# Side-chain edits in a minibinder against an AIG1-type G domain

The target was an AIG1-type G domain-containing protein from Euacanthomorphacea.

Target sequence: MAVPERRIVLLGKTRTGKSTLGNNFFGEEVFKVSGLSNSVTRECQCETREVHGRKITLIDTPGFFDNKMCEEVLKSEITKCVTLSSPGVHAFVIVLKVEKFTEQEKEVISKIKKLFSEEALKYAVIVFTHGDHFEDQKIEDFVNENHDLRSLVEECGGRCHVMDNRYWDKERNNEEVKKLLNTIDKMVQQNNGEMYTNEVLKQVHSMIKKKTASLLKACQMKRQKKNH

Starting binder sequence: MSSSSSSSSGLEDFFDDEFLDRVVAFMASAVNDSVFNLFESTFKELAESPDANEDLVEMYREYNSLSESEKREFIKEMIDEYFNNQ

This is the structural model for those sequences.
């Protein structure tokens, strides 16, 4: 295998266009995107494709940054997403609507820092969706007009992009995805090729390996009995 | 005096055995490359251990002869089998 691998976790609230962004990333409909209002993704979904010379794994998180999921379900879904990105995450893509940075969005960022620490922002890129209201110049102006948003983008090393999901065509989507992947590649180089991990993720990895070992031993013993 | 008041209520409580069972059971529904590589490396480590059970080593040889898609199905089947018979 000669192509670089990128494990990318999509973070953000429901209805930010997160799953649509994931589909645009691959150029195909692989993530569930409901046409019904108020439908939300409730389960982590993971897809892997080769995109512009990289093996890309996207993990679409559930709407666990919304207020609708109980604590125990949220814990379960976070751990599933961590498992799908084991042994670590190359990039977080934090998806925001271009028109809003409110207390709800600040709470999402606070949750990300709580779950993954502030170090996670060294591995993060901000992607603004629904950018069809912007012309060529204006994301920097939008960011600089809001102190808290400017601070977030600075914590992410200045890495932000705009994606226009409403007027998407295949050629434009290809160019926007290429730009985002180039940003991610530069970020990975700046992180010395390292993945994001922390003690929790290392513990999760180790615990899952131990459980898998027990599973394999138990299954071997059962198959031994069955063959007789 | 040393105490275990260092909290198990943090992220460690997050990963009790029942919780880990749910996560491993979930792996059967989504055998992506991360899950596949974790399972395969664990299987390989067990089979290559000096103390490896010979029937486990043979199970690994059978697994290792499978195509990638067959290996992913094997992983799903092992996980499902484990939780159906626990």
């Amino acid at each position: 295998m000669a192509v670089p691998e990128r494990r990318i976790v999509l973070l953000g609230k429901t209805r930010t266009g997160k799953s649509t962004l994931g589909n645009n990333f691959f150029g195909e409909e692989v993530f569930k995107v409901s046409g019904l209002s108020n439908s939300v993704t409730r389960e982590c979904q993971c897809e892997t494709r080769e995109v512009h010379g990289r093996k890309i794994t996207l993990i679409d998180t559930p709407g666990f940054f919304d207020n609708k999921m109980c604590e125990e379900v949220l814990k379960s879904e976070i751990t599933k997403c961590v498992t799908l990105s084991s042994p670590g995450v190359h990039a977080f893509v934090i998806v925001l609507k271009v028109e809003k940075f409110t207390e709800q969005e600040k709470e999402v960022i606070s949750k990300i820092k709580k779950l993954f620490s502030e170090e996670a922002l060294k591995y993060a890129v901000i992607v603004f969706t629904h950018g069809d209201h912007f012309e060529d110049q204006k994301i920097e102006d939008f960011v600089n007009e809001n102190h808290d948003l400017r601070s977030l983008v600075e914590e992410c090393g200045g890495r932000c992009h705009v994606m226009d999901n409403r007027y998407w065509d295949k050629e434009r989507n290809n160019e926007e995805v290429k730009k985002l992947l180039n940003t991610i590649d530069k970020m990975v180089q700046q992180n010395n090729g390292e993945m994001y991990t922390n003690e929790v993720l290392k513990q999760v990895h180790s615990m899952i390996k131990k459980k898998t070992a027990s599973l394999l031993k138990a299954c071997q013993m059962k198959r031994q009995k069955k063959n007789h | 005096m040393s105490s275990s008041s260092s909290s198990s209520s943090g992220l460690e409580d997050f990963f009790d055995d029942e919780f880990l069972d749910r996560v491993v059971a979930f792996m059967a529904s989504a055998v992506n490359d991360s899950v596949f590589n974790l399972f395969e490396s664990t299987f390989k480590e067990l089979a290559e251990s000096p103390d490896a059970n010979e029937d486990l080593v043979e199970m690994y040889r059978e697994y290792n002869s499978l195509s990638e898609s067959e290996k992913r199905e094997f992983i799903k089947e092992m996980i499902d089998e484990y939780f159906n018979n626990q």

All structures and outcomes described here were predicted by computation, and none was measured in an experiment.

## 1. Met59Tyr

Met59Tyr, in the binder's third helix, was predicted to be tolerated, and the starting design remained the baseline. Methionine had rested against target Gln220, and the larger tyrosine also reached Arg223. Binder Asp55 meanwhile exchanged a hydrogen bond to target Gln224 for a backbone hydrogen bond with Gln220, so the contacts shifted without a net benefit.

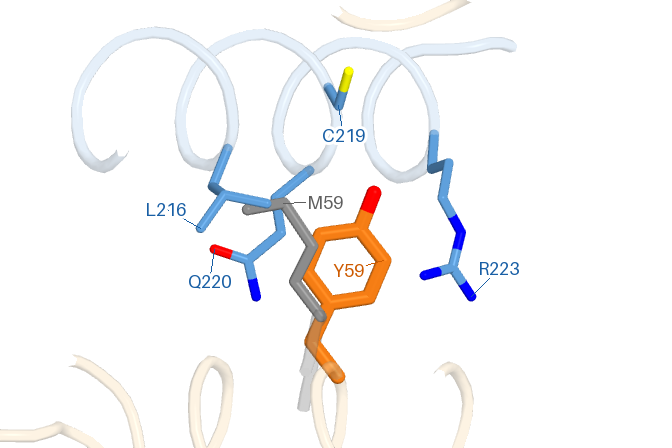
Met59Tyr is overlaid on the new pose, with the old side chain gray, the new one orange, and target Leu216, Cys219, Gln220 and Arg223 blue. In every panel, a dashed line is a polar contact in that particular model; a bond that most other predictions lack is treated as absent in the text.

## 2. Val35Leu

Val35Leu, in the second helix, left predicted affinity about level and was not kept. Valine had only grazed target Thr83 and Leu84, and leucine made no lasting contact, suggesting that this position contributed little directly.

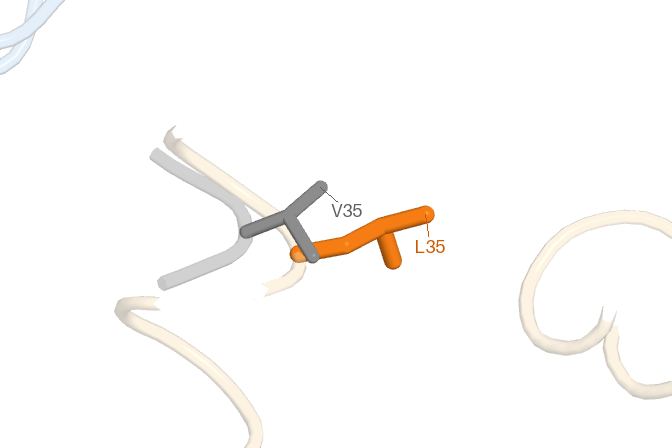
Val35Leu is overlaid on the new pose, with no target residue close enough to draw.

## 3. Ile79Leu

With Ile79Leu, in the fourth helix, the modelled interaction was essentially unchanged, and the baseline stood. Isoleucine had sat against target Leu215, which its isomer only brushed. Close packing at this one point therefore seemed dispensable.

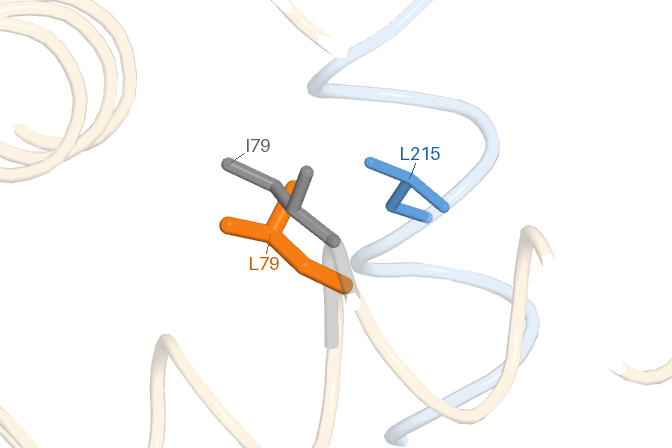
Ile79Leu is shown beside target Leu215.

## 4. Leu20Val

Leu20Val, in the first helix, was predicted to be tolerated but was not carried forward. Both side chains met target Met207, so the shorter hydrophobic residue apparently sufficed.

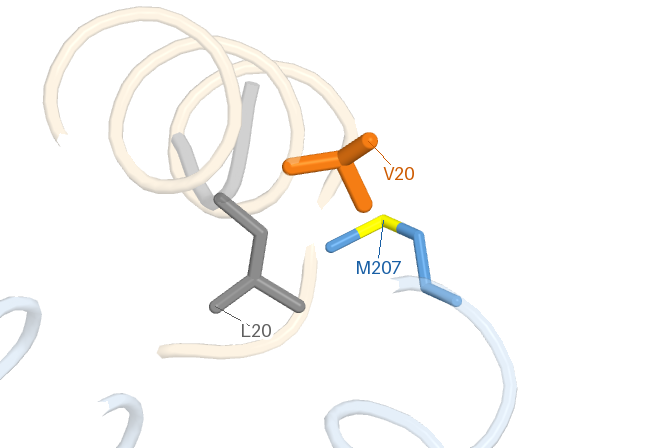
Leu20Val is overlaid on the new pose near target Met207.

## 5. Glu77Lys

Predicted affinity held steady after Glu77Lys, in the fourth helix, and the baseline was retained. Neither residue engaged the target consistently, which probably explains why even a charge reversal mattered so little.

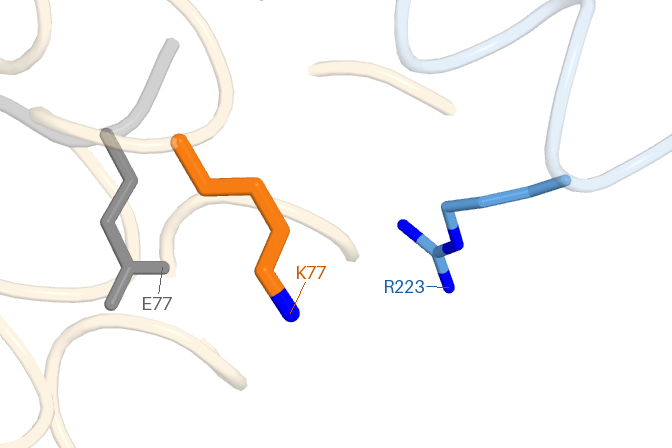
Glu77Lys is shown with target Arg223.

## 6. Ser41Lys + Glu81Asp

Ser41Lys + Glu81Asp, in the second and fourth helices, gave a better predicted binder and became the baseline. Binder Glu81 had lain against target Lys222 while forming a salt bridge with Arg223, whereas the shorter aspartate paired with Lys222. Binder Ser41 had hydrogen-bonded to target Lys209, whereas the new lysine sat near target Arg7, a normally unfavorable meeting of positive charges. Elsewhere, binder Phe14 and Val23 gained contacts with target Leu74 and Val204, respectively.

The new salt bridge and added hydrophobic packing may have outweighed the repulsion, but neither edit was tested alone, so neither could be given the credit.

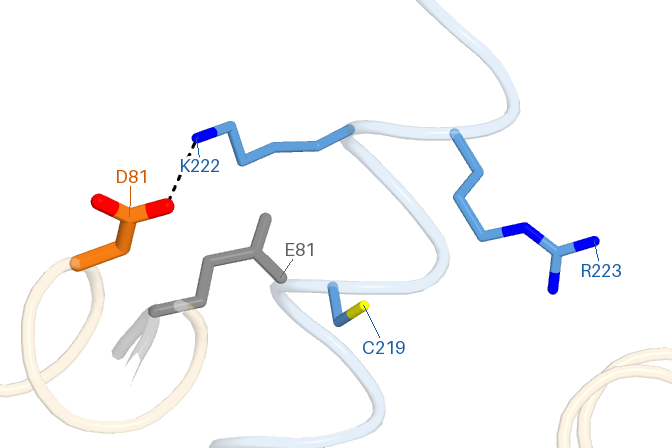
Glu81Asp is shown with target Cys219, Lys222 and Arg223.

## 7. Arg22Phe

Arg22Phe, in the first helix, was predicted to be damaging and was discarded. Arginine had lain along target Lys75 and Thr79, hydrogen-bonding to the threonine. Phenylalanine touched both, added Ser76 and removed the like-charge pairing with Lys75, but its ring could not supply the hydrogen bond. The contacts of binder Phe14 with target Leu74 and binder Val23 with target Val204 also disappeared. These losses plausibly outweighed the gains, which included a salt bridge from binder Glu18 to target Lys75.

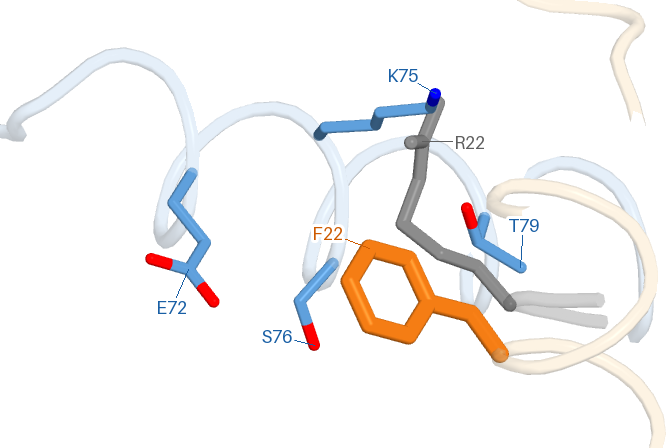
Arg22Phe is shown with target Glu72, Lys75, Ser76 and Thr79.

## 8. Leu11Pro + Ser34Ala

Predicted affinity fell with Leu11Pro + Ser34Ala, and neither edit was kept. In the binder's N-terminal loop, Leu11 had lightly touched target Ile78, Lys114 and Leu115, while proline grazed only Lys114. In the second helix, Ala34 preserved the contact with target Leu84 but lacked the hydroxyl that had bonded to the backbone of target Cys46. The missing bond, the reduced loop contact or proline's constrained backbone could each have been responsible.

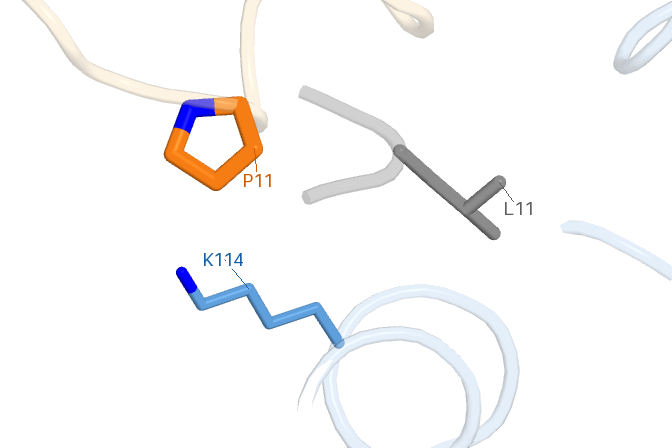
Leu11Pro is overlaid on the new pose beside target Lys114.

## 9. Asn37Trp

The modelled interaction got stronger with Asn37Trp, in the second helix, and this variant became the baseline. Asparagine had scarcely reached target Cys46. Tryptophan settled against the target's strand residues Cys46 and Thr57 and its helical Leu84, suggesting that the broad indole ring covered a largely nonpolar patch that the small amide had left open. Farther away, binder Phe39 gained contact with target Leu216, while binder Asp55 stopped leaning on target Gln220.

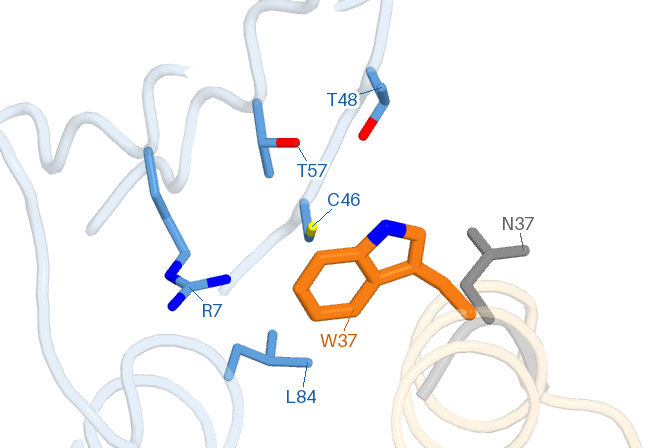
Asn37Trp is shown with target Arg7, Cys46, Thr48, Thr57 and Leu84.

## 10. Ser6Ala

Ser6Ala, in the N-terminal loop, was predicted to be neutral and was not adopted. Neither residue held on to the target, so removing the hydroxyl presumably cost the interface nothing.

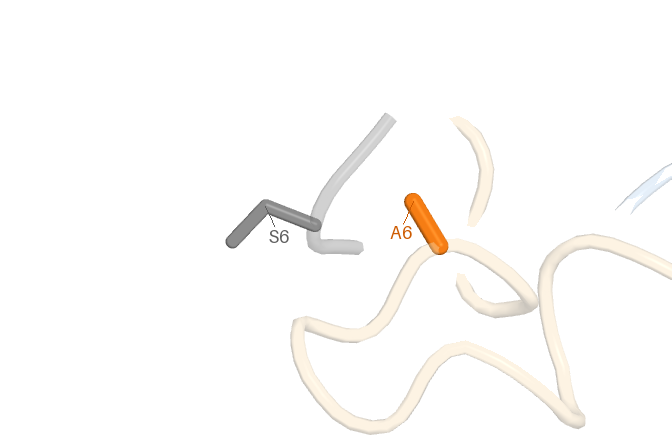
Ser6Ala is overlaid on the new pose, with no target residue in drawing range.

## 11. Met1Leu

The Met1Leu variant was expected to bind about as well as the baseline, which stayed in place. The binder's first residue had no persistent target partner in either form. Changes elsewhere, including a shift of binder Leu11 from target Lys111 to Leu115, had no evident net effect.

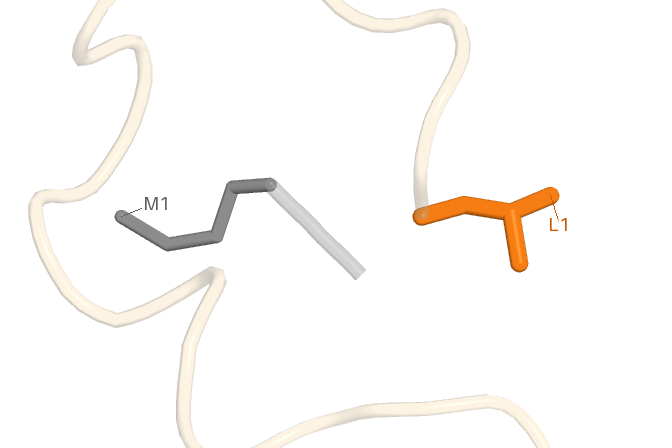
Met1Leu is overlaid on the new pose, with no target residue near enough to appear.

## 12. Leu11Ile + Asp13His

The loop edits Leu11Ile + Asp13His were predicted to be tolerated and were not retained. Isoleucine kept leucine's contact with target Lys111 and added Leu115. Aspartate had only skimmed target Lys75, whereas histidine hydrogen-bonded to target Glu71. These gains may have been offset by the loss of the salt bridge from binder Asp16 to target Lys75 and the hydrogen bond from binder Asp55 to target Gln224.

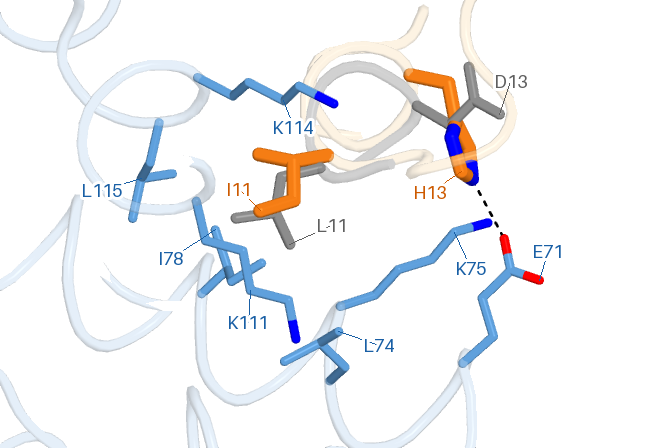
Leu11Ile + Asp13His is shown with target residues including Glu71, Lys75, Lys111 and Leu115.

## 13. Glu77Gln

Glu77Gln made no appreciable difference to predicted affinity, and the baseline was unchanged. Like glutamate and lysine, glutamine found no stable target partner from this fourth-helix position, which appeared indifferent to charge.

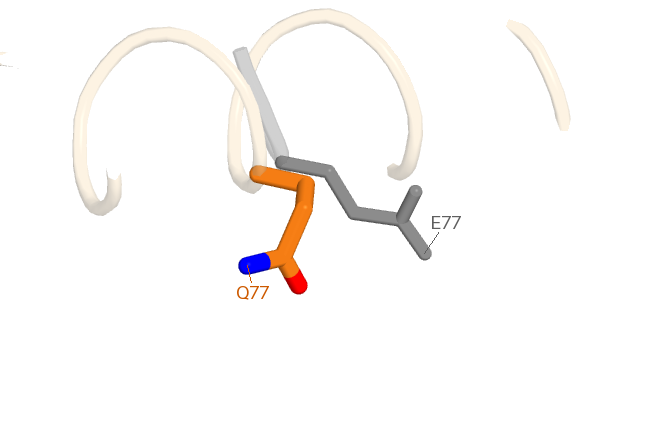
Glu77Gln is shown with no target residue close enough to include.

## 14. Ser2Asn + Thr42Gln

Ser2Asn + Thr42Gln produced a poorer predicted binder and was set aside. Binder position 2, in the loop, formed no lasting contact before or after. In the second helix, Thr42 had nestled against target Ile208, Lys209 and Thr212, and glutamine lost the Lys209 contact. Binder Glu45 also lost its hydrogen bond to target His205, and binder Phe39 parted from target Leu216. Compact, branched threonine may have fitted this helix face better than a long amide, although the edit was not isolated.

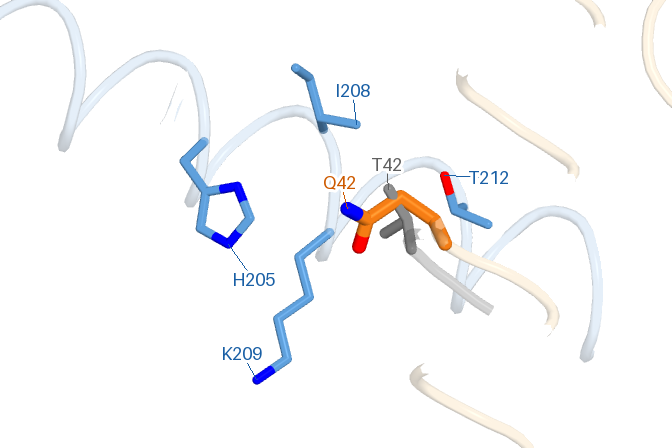
Thr42Gln is shown with target His205, Ile208, Lys209 and Thr212.

## 15. Phe14Tyr + Phe15Ile

With the loop edits Phe14Tyr + Phe15Ile, the modelled interaction got weaker, so both phenylalanines stayed. Tyrosine preserved the contacts with target Lys75 and Ile78 and added Leu115. Binder Phe15 had spanned target Leu115 and Val200, but isoleucine reached only Val200. Binder Phe19 also lost target Val82 and Val200, while binder Leu11 moved onto target Val82, Leu115 and Phe116. Removing a ring may have loosened this hydrophobic cluster, though a penalty from tyrosine's hydroxyl could not be excluded.

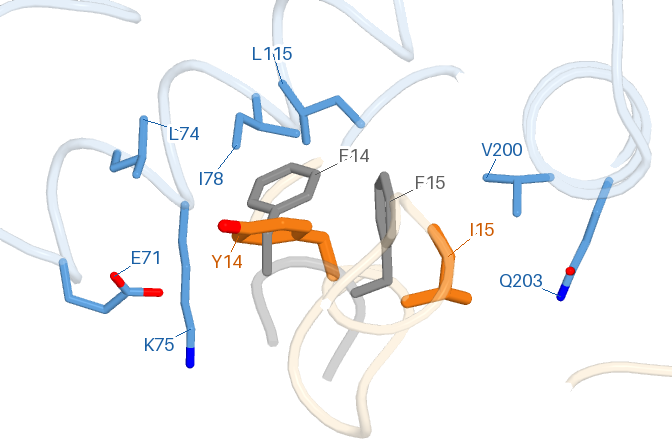
Phe14Tyr + Phe15Ile is shown with target residues including Lys75, Ile78, Leu115 and Val200.

## 16. Val23Gln + Phe43Tyr

Val23Gln + Phe43Tyr was expected to be a far weaker binder and was rejected. In the baseline, Val23 in the first helix met target Val204, and Phe43 in the second met target Leu216. The variant could not be placed reliably on the target, so no new contacts were available to explain the result. Both edits brought polar groups to hydrophobic contacts, where burial without a hydrogen-bond partner is costly, and either or both may have been responsible.

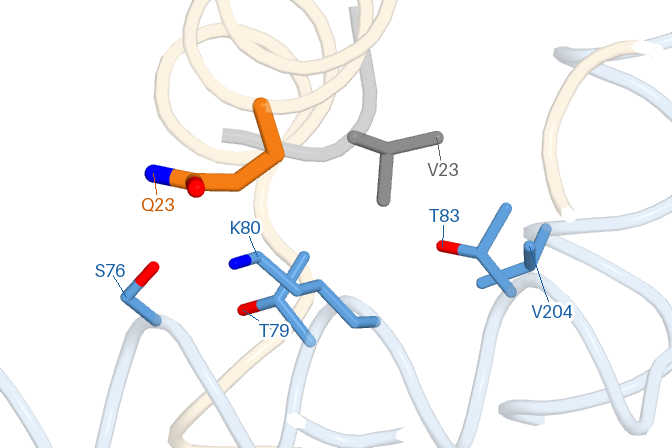
Val23Gln is laid onto the earlier design's pose, with target Ser76, Thr79, Lys80, Thr83 and Val204.

## The final design and the target's preferences

The best design carried Asn37Trp + Ser41Lys + Glu81Asp. It was a far better predicted binder than the start, and its interface was modelled with confidence.

Final binder sequence: MSSSSSSSSGLEDFFDDEFLDRVVAFMASAVNDSVFWLFEKTFKELAESPDANEDLVEMYREYNSLSESEKREFIKEMIDDYFNNQ

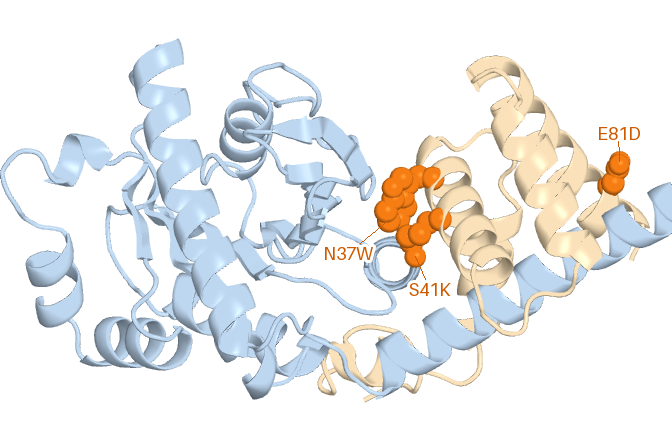
The whole final complex is shown with the target pale blue, the binder pale orange and the side chains that differ from the start as orange spheres.

The predictions favored a broad hydrophobic interface with charged and polar contacts alongside it. Binder Phe14, Phe15, Phe19 and Phe26 covered the target around Ile78, Val82, Leu84, Leu115 and Val200, while binder Val23, Phe39, Thr42 and Phe43 followed the target helix from Val204 to Leu216. The only gain traced to a single edit came from a large aromatic residue at binder position 37, facing target Cys46, Thr57 and Leu84. Binder Asp81, paired with target Lys222, was favored in combination with Lys41, and a hydrogen-bonding arginine was preferred to phenylalanine at position 22.

With the caution due to paired edits, the predictions also favored keeping leucine or isoleucine at binder position 11, phenylalanines at 14 and 15, serine at 34 and threonine at 42. They argued against proline at 11 and, most strongly, against adding polar groups at 23 and 43 together. The edits tried at binder positions 1, 6, 20, 35, 59, 77 and 79 were tolerated but offered no predicted advantage.